The target was a CBS domain-containing protein from Myxococcales.

Target sequence: MLCEEIMKRDVELVRPYDNLHTAARKMRDKGVGFLPVVDDQGKPVGTLTDRDITVRVSSQDHRPSNVSVREAMSPGAVTCRRWDDIHIAENLMARNQKSRIICVDESGVLIGVISLSDIAKMEEGPRAAEVLREVAQREAHPTVV

Starting binder sequence: SEEREERQRDEAIRIMLELLRAARKSGNMSPDELIRAFEKIARKKGVSEKVIREGKRMMKDALQ

The two are predicted to dock like this:
């Protein structure tokens, strides 16, 4: 399973020079809590979450229009290539403690985003059912009082 | 060690994916139930509390 087969392609973006007001509106209008930050060539340079906006604005009592995306973002992007096996994206998530990985083309331009939820949609049901049964057995044992 | 933690992070990701897949099939587990299940399974497998805390944050983000 290749990264490009799983990734979401319709991804809302921001630039480092955008302000947090612009970023917050994009998140609201598109119903997302995560925006890749790209340069003028479309290459990822960081990531921004709704938590980043909240923490930066609230902790410093700043107006969002006065704070740039660059100031609030997590700099650098963890990326995979379109032809990578999906297990490479899983490994990157583990190594970097990220639930989302940016997918790039051969020029380093963002072409999509992969989340843990996207990967989970591709698994066969029987294996997932086995995990749930193990959890249910442990939860259902009577508490001896 | 960092090598042990990296192996534990790999295990944590596998647990997260299995639970997310299971939740999509059943549809009956709340985010809190899934996070508790992750914590319980990871702890049973010997995953450190540090890696468990990291995984809980990742699951909260994935379940939004």
């Amino acid at each position: 399973m290749l990264c490009e087969e799983i990734m979401k392609r319709d991804v809302e973006l921001v630039r480092p020079y955008d302000n947090l007001h612009t970023a917050a509106r994009k998140m609201r209008d598109k119903g997302v809590g995560f925006l890749p930050v790209v340069d003028d060539q479309g290459k990822p340079v960081g990531t921004l979450t709704d938590r980043d906006i909240t923490v930066r604005v609230s902790s410093q009592d700043h107006r969002p229009s006065n704070v740039s995306v660059r100031e609030a973002m997590s700099p650098g992007a963890v990326t995979c290539r379109r032809w990578d096996d999906i297990h490479i994206a899983e490994n990157l998530m583990a190594r970097n403690q990220k639930s989302r990985i940016i997918c790039v083309d051969e020029s380093g331009v963002l072409i999509g985003v992969i989340s843990l939820s996207d990967i989970a949609k591709m698994e066969e049901g029987p294996r997932a059912a086995e995990v749930l049964r193990e959890v249910a057995q442990r939860e259902a044992h009577p508490t001896v009082v | 060690s960092e090598e042990r933690e990296e192996r534990q992070r790999d295990e944590a990701i596998r647990i997260m994916l299995e639970l997310l897949r299971a939740a999509r099939k059943s549809g009956n587990m709340s985010p809190d139930e899934l996070i508790r299940a992750f914590e319980k399974i990871a702890r049973k497998k010997g995953v450190s509390e540090k890696v468990i805390r990291e995984g809980k944050r990742m699951m909260k983000d994935a379940l939004q």

Nothing was measured experimentally: all structures and binding effects described here were predicted by computation.

## Design 1: L20R and A22L

Both mutations fell in the binder's first helix, where Leu20 lay against target Leu116 and Ala22 against target Leu132. The pair was predicted to strongly disfavor complex formation, and the starting binder remained the current lead. No reliable binding arrangement emerged. A charge beside a hydrocarbon side chain, or extra bulk in alanine's place, could each have been responsible.

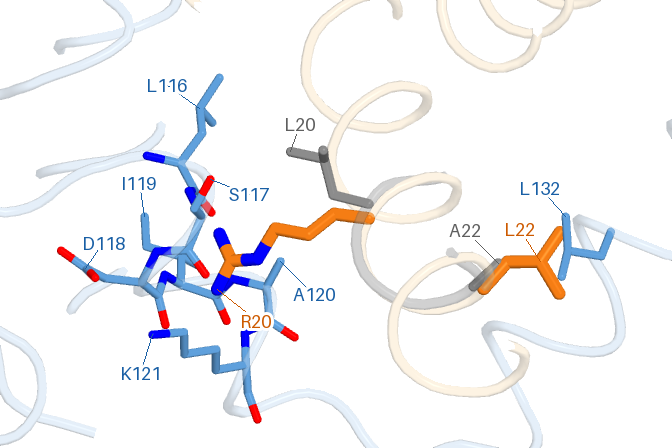
L20R and A22L, laid onto the earlier pose near target Leu116 and Leu132, with old side chains gray, new ones orange and target residues blue. Here and below, any dashes link polar atoms that lie close in one sampled model; the text counts only contacts that most of the models share.

## Design 2: R21P

Binder Arg21 touched target Ala120 and formed a salt bridge with Glu123. Relative to the current lead, R21P sharply lowered predicted affinity and was discarded. Proline reached target Ala120 and Glu124, but the salt bridge was gone. Because proline lacks a backbone amide hydrogen, it probably also strained the first helix.

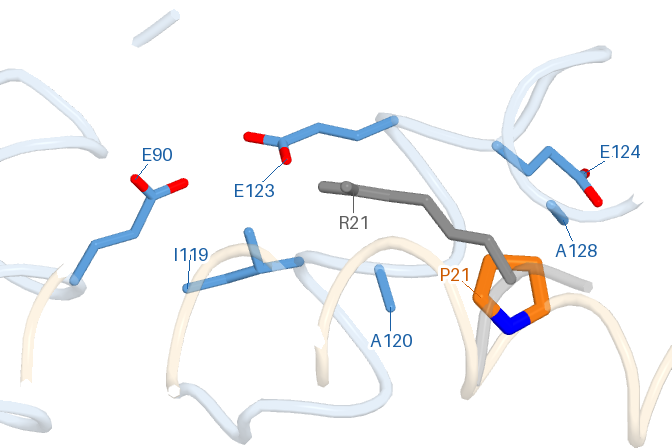
R21P with target Ala120, Glu123 and Glu124.

## Design 3: L19Y and K44S

Binder Leu19 rested on target Val131, while Lys44, in the second helix, had no lasting partner. These mutations were predicted to weaken binding greatly and were not kept. Neither new residue held a contact with the target. Losing the nonpolar contact at position 19 was a reasonable suspect, although K44S could have contributed.

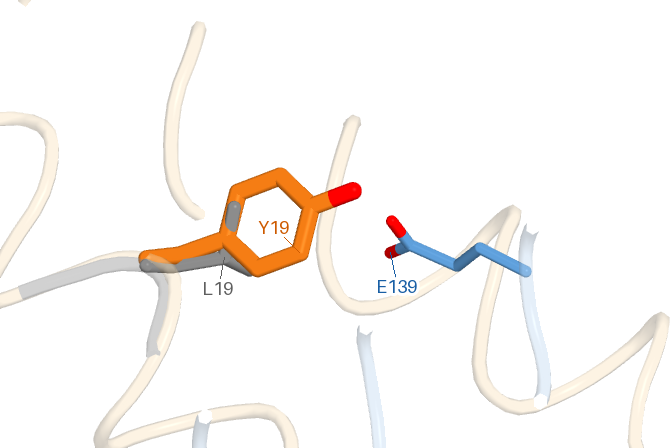
L19Y near target Glu139, with the old binder laid onto the new pose.

## Design 4: D10L and R24H

In the binder's first helix, Asp10 only grazed target Asn91 and Ala94, and Arg24 lay against target Lys121. The modelled interface was plausibly more stable after these mutations, and the design became the current lead. Leu10 settled against Asn91 and Ala94, while His24 kept the Lys121 contact. Removing a carboxylate near alanine may have helped, as may easing the repulsion between arginine and lysine. The two effects were not separated.

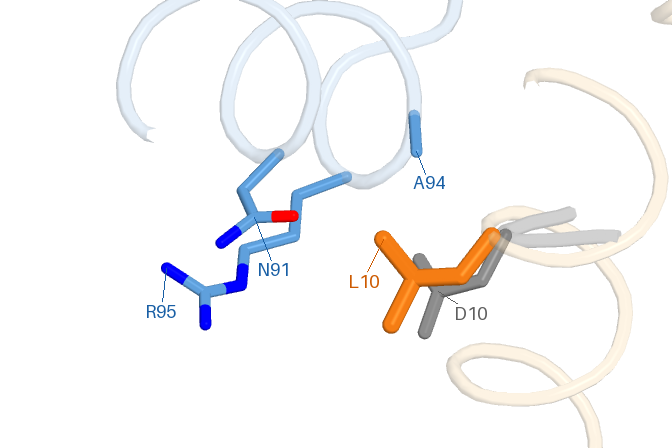
D10L with target Asn91, Ala94 and Arg95.

## Design 5: R36I and A62R

Binder Arg36, in the second helix, had no consistent target contact. Ala62, in the third, touched target Leu116 and hydrogen-bonded to Ser117 through its backbone. The pair was predicted to disfavor complex formation and was dropped. Ile36 found no partner, and the binder shifted, with Arg62 meeting target Gly33 and making a backbone hydrogen bond to Arg100. Binder Leu63 took over the Ser117 bond. Arginine may have been too large for alanine's site.

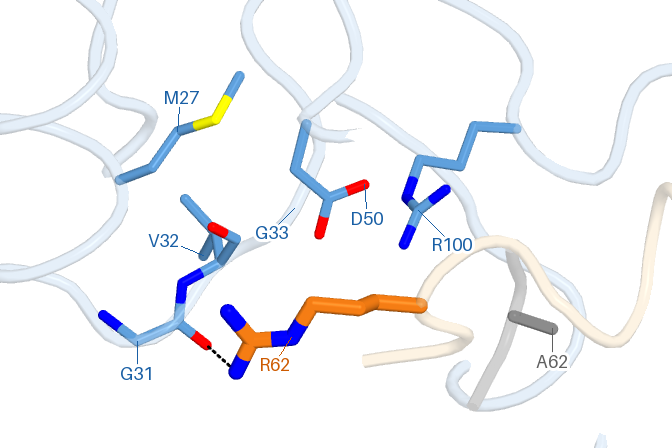
A62R near target Gly33 and Arg100, with the old binder laid onto the new pose.

## Design 6: R9T and A22P

Binder Arg9 lay along target Ala94 and Gln97, and Ala22 had contacted target Leu132 in the starting complex. Against the current lead, these mutations greatly reduced predicted affinity and were rejected. The binder could not be placed with confidence. Proline may have disrupted the first helix, and threonine may have been too short to replace arginine.

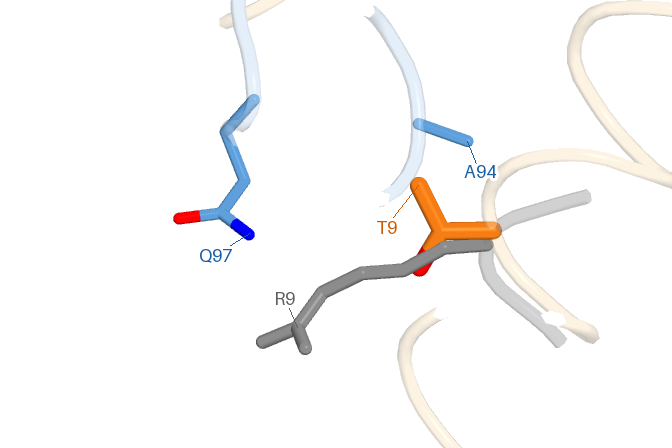
R9T near target Ala94 and Gln97, with the variant laid onto the earlier pose.

## Design 7: R21H and E54T

Binder Arg21 now touched target Ala120, and Glu54, in the third helix, touched target Gln97. The mutations were predicted to leave binding about unchanged, so the current lead stood. His21 hydrogen-bonded to the backbone of target Ala120 and Glu123, and Thr54 to Gln97, while binder Asp61 lost its backbone bond to target Arg100. Position 21 evidently did not require arginine, which supported helix strain as the explanation for the proline result.

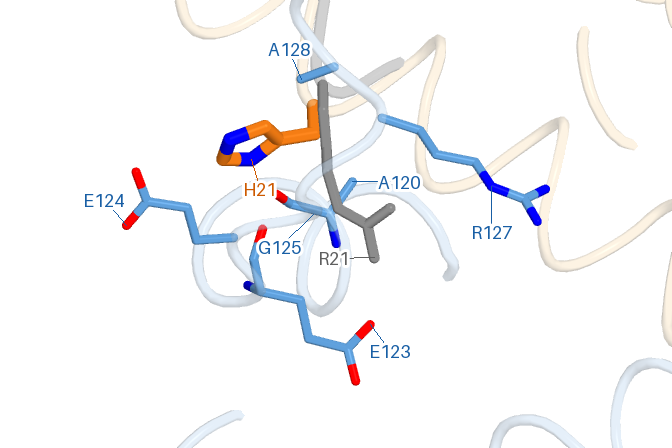
R21H with target Ala120, Glu123 and Glu124.

## Design 8: E18L and L19N

Binder Glu18 contacted target Arg127 and Val131, and Leu19 shared Val131. With both mutated, the modelled interface was plausibly less stable, and the design was set aside. Leu18 kept both partners, but Asn19 only brushed Val131. A polar amide probably suited that valine poorly, though the loss of glutamate near Arg127 could also have mattered.

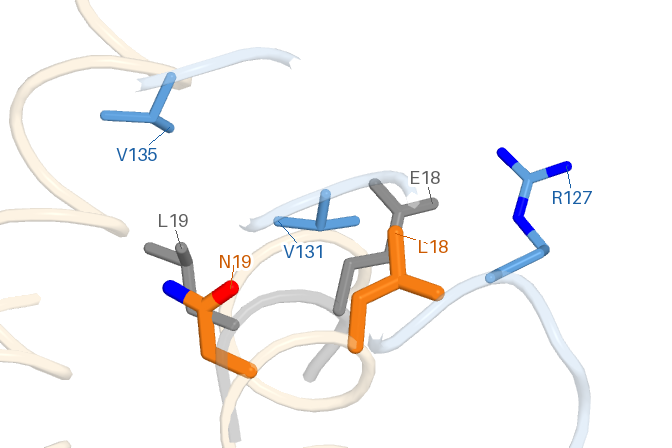
E18L and L19N with target Arg127, Val131 and Val135.

## Design 9: L10R and I41V

Binder Leu10 sat against target Asn91 and Ala94, while Ile41, in the second helix, skimmed target Glu134. The pair was predicted to leave complex formation essentially unaffected and was not adopted. Arg10 had little contact with Asn91 and Ala94, and Val41 lightly touched target Val131 and Val135. Unless I41V compensated, leucine was dispensable here, suggesting that the earlier gain came from removing aspartate or from R24H.

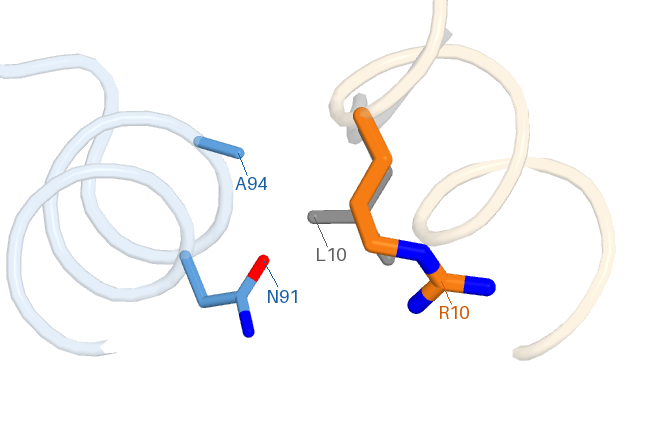
L10R with target Asn91 and Ala94.

## Design 10: E18Y

Binder Glu18, which contacted target Arg127 and Val131, was mutated alone. With the current lead as the baseline, E18Y raised predicted affinity and was carried forward. The binder shifted, and Tyr18 lay against target Pro126 and Val131 while hydrogen-bonding to Glu134. Binder Ala22 and Lys25 also reached Pro126, and Lys25 formed a salt bridge with target Glu124. Tyrosine probably suited this mixed surface by offering both a ring for nonpolar contact and a hydroxyl for the carboxylate.

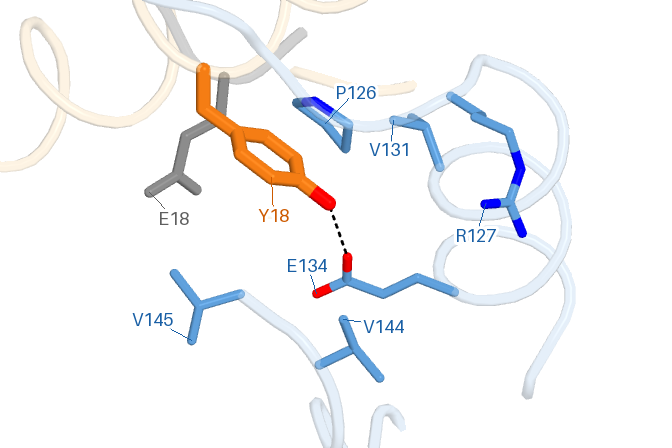
E18Y with target Pro126, Arg127, Val131 and Glu134.

## Design 11: L20E

Binder Leu20 still rested on target Leu116. L20E was predicted to weaken binding substantially and was discarded. Glutamate hydrogen-bonded to target Ser117, but the binder moved, and its Tyr18 lost both Pro126 and Glu134 of the target. One polar bond apparently could not replace the contact between two leucines. Together with design 1, this suggested that position 20 tolerated neither charge.

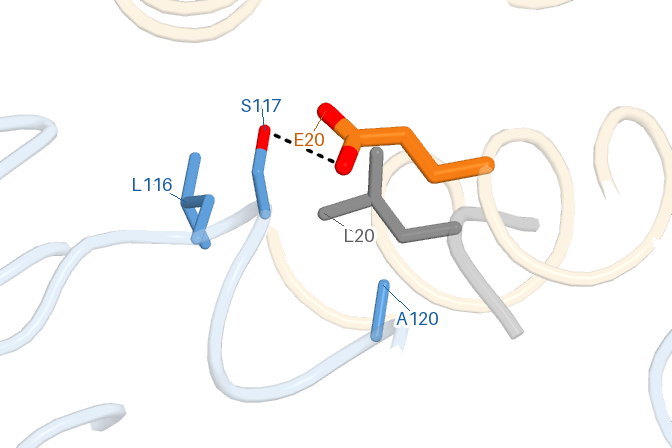
L20E with target Leu116, Ser117 and Ala120.

## Design 12: Y18F and A22S

Binder Tyr18 engaged target Pro126, Val131 and Glu134, and Ala22 also touched Pro126. The modelled interface after these mutations was plausibly less stable, and neither was retained. Phe18 met target Leu132 instead, Ser22 had no lasting contact, and binder Lys25 lost target Pro126 and Arg127. Removal of the tyrosine hydroxyl could explain the decline, but so could placing polar serine beside proline.

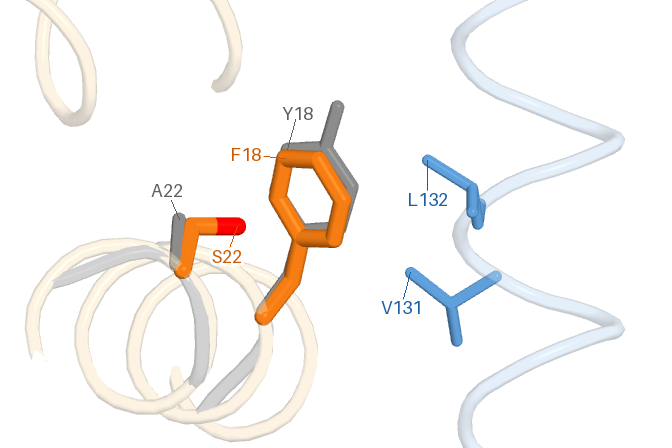
Y18F and A22S near target Val131 and Leu132, with the old binder laid onto the new pose.

## Design 13: A62R

Binder Ala62, whose backbone hydrogen-bonded to target Ser117, was this time mutated alone. A62R was predicted to strongly disfavor complex formation and was rejected. Arg62 held no target contact, and the distant bond from binder Tyr18 to target Glu134 also vanished. As in design 5, the long, charged side chain seemed to keep this backbone position away from Ser117.

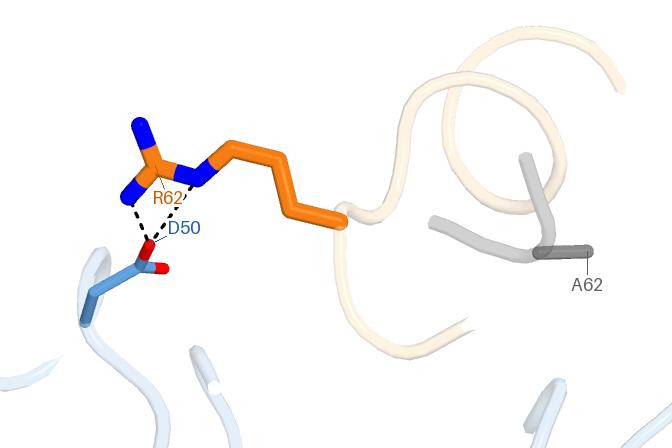
A62R near target Asp50, with the old binder laid onto the new pose.

## Design 14: K44H and E54H

Binder Lys44 made only glancing contact with target Glu134 and Ala140, and Glu54 touched target Gln97. The mutations kept predicted affinity near that of the current lead, which was retained. His44 hydrogen-bonded to target Arg138, and His54 to Gln97. These bonds may simply have replaced bonds to water, bringing little net benefit.

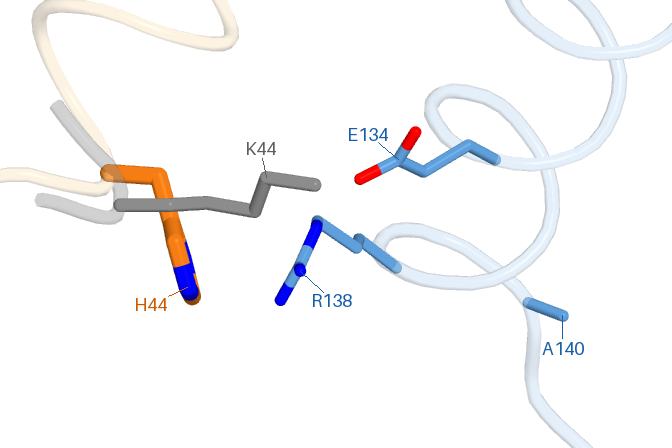
K44H with target Glu134, Arg138 and Ala140.

## Design 15: L19N

In the current lead, binder Leu19 only grazed target Val131. L19N was predicted to weaken binding and was dropped. Asn19 found no stable partner, the binder shifted, and its Tyr18 lost target Pro126, Val131 and Glu134. Leucine's slight direct contact hardly explained this. Since designs with either tyrosine or asparagine here fared worse, leucine may have supported the binder's fold or the placement of its helix.

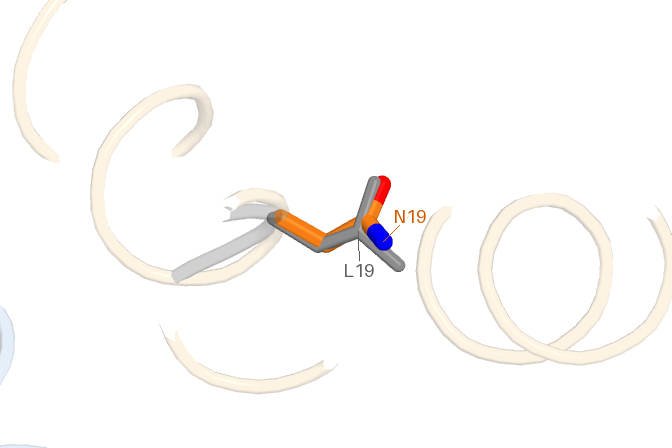
L19N, with the old binder laid onto the new pose and no target residue near enough to draw.

## Design 16: K44R

Binder Lys44, lightly touching target Glu134 and Ala140, was mutated alone. The modelled interface was plausibly about as stable as before, so K44R was not kept. Arg44 hydrogen-bonded to the backbone of target Glu134, Val135, Gln137 and Arg138. Ordering a flexible side chain and stripping away its water may have offset those bonds.

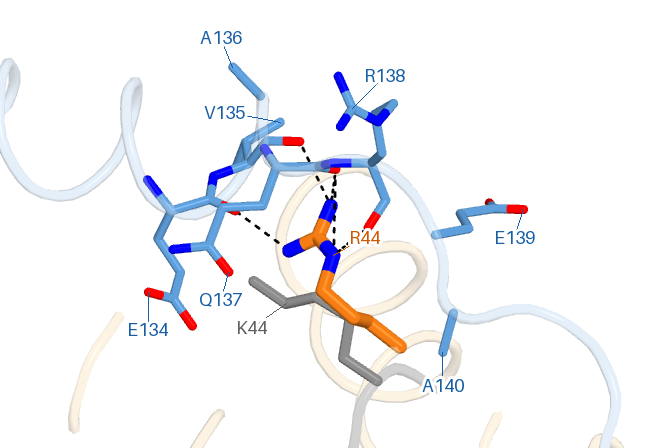
K44R with target Glu134, Val135, Gln137 and Arg138.

## The final binder

The best binder was design 10, which carried D10L, E18Y and R24H. It had a confidently modelled interface and was predicted to bind far better than the starting sequence.

Final binder sequence: SEEREERQRLEAIRIMLYLLRAAHKSGNMSPDELIRAFEKIARKKGVSEKVIREGKRMMKDALQ

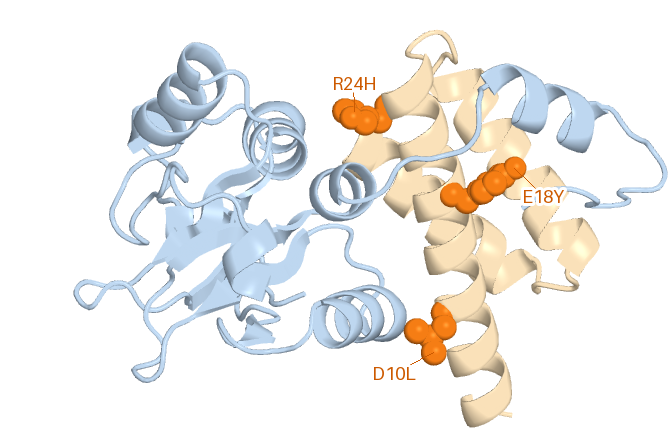
The final complex, with the target pale blue, the binder pale orange and side chains that differ from the start as orange spheres.

The predictions favored an unbroken first helix carrying most of the interface. Binder Ile13, Leu17 and Leu20 converged on target Leu116, although only Leu20 was varied. They also favored tyrosine at binder position 18, spanning target Pro126, Val131 and Glu134, with leucine at 19 and, less certainly, alanine at 22. Leu10 and His24 were beneficial as a pair. In the third helix, small Ala62 was preferred, with its backbone bonded to target Ser117.

Binder positions 44 and 54 accepted several polar side chains, but their added hydrogen bonds brought no clear predicted gain. The predictions argued against proline in the first helix, charge at position 20, asparagine or probably tyrosine at 19, and arginine at 62.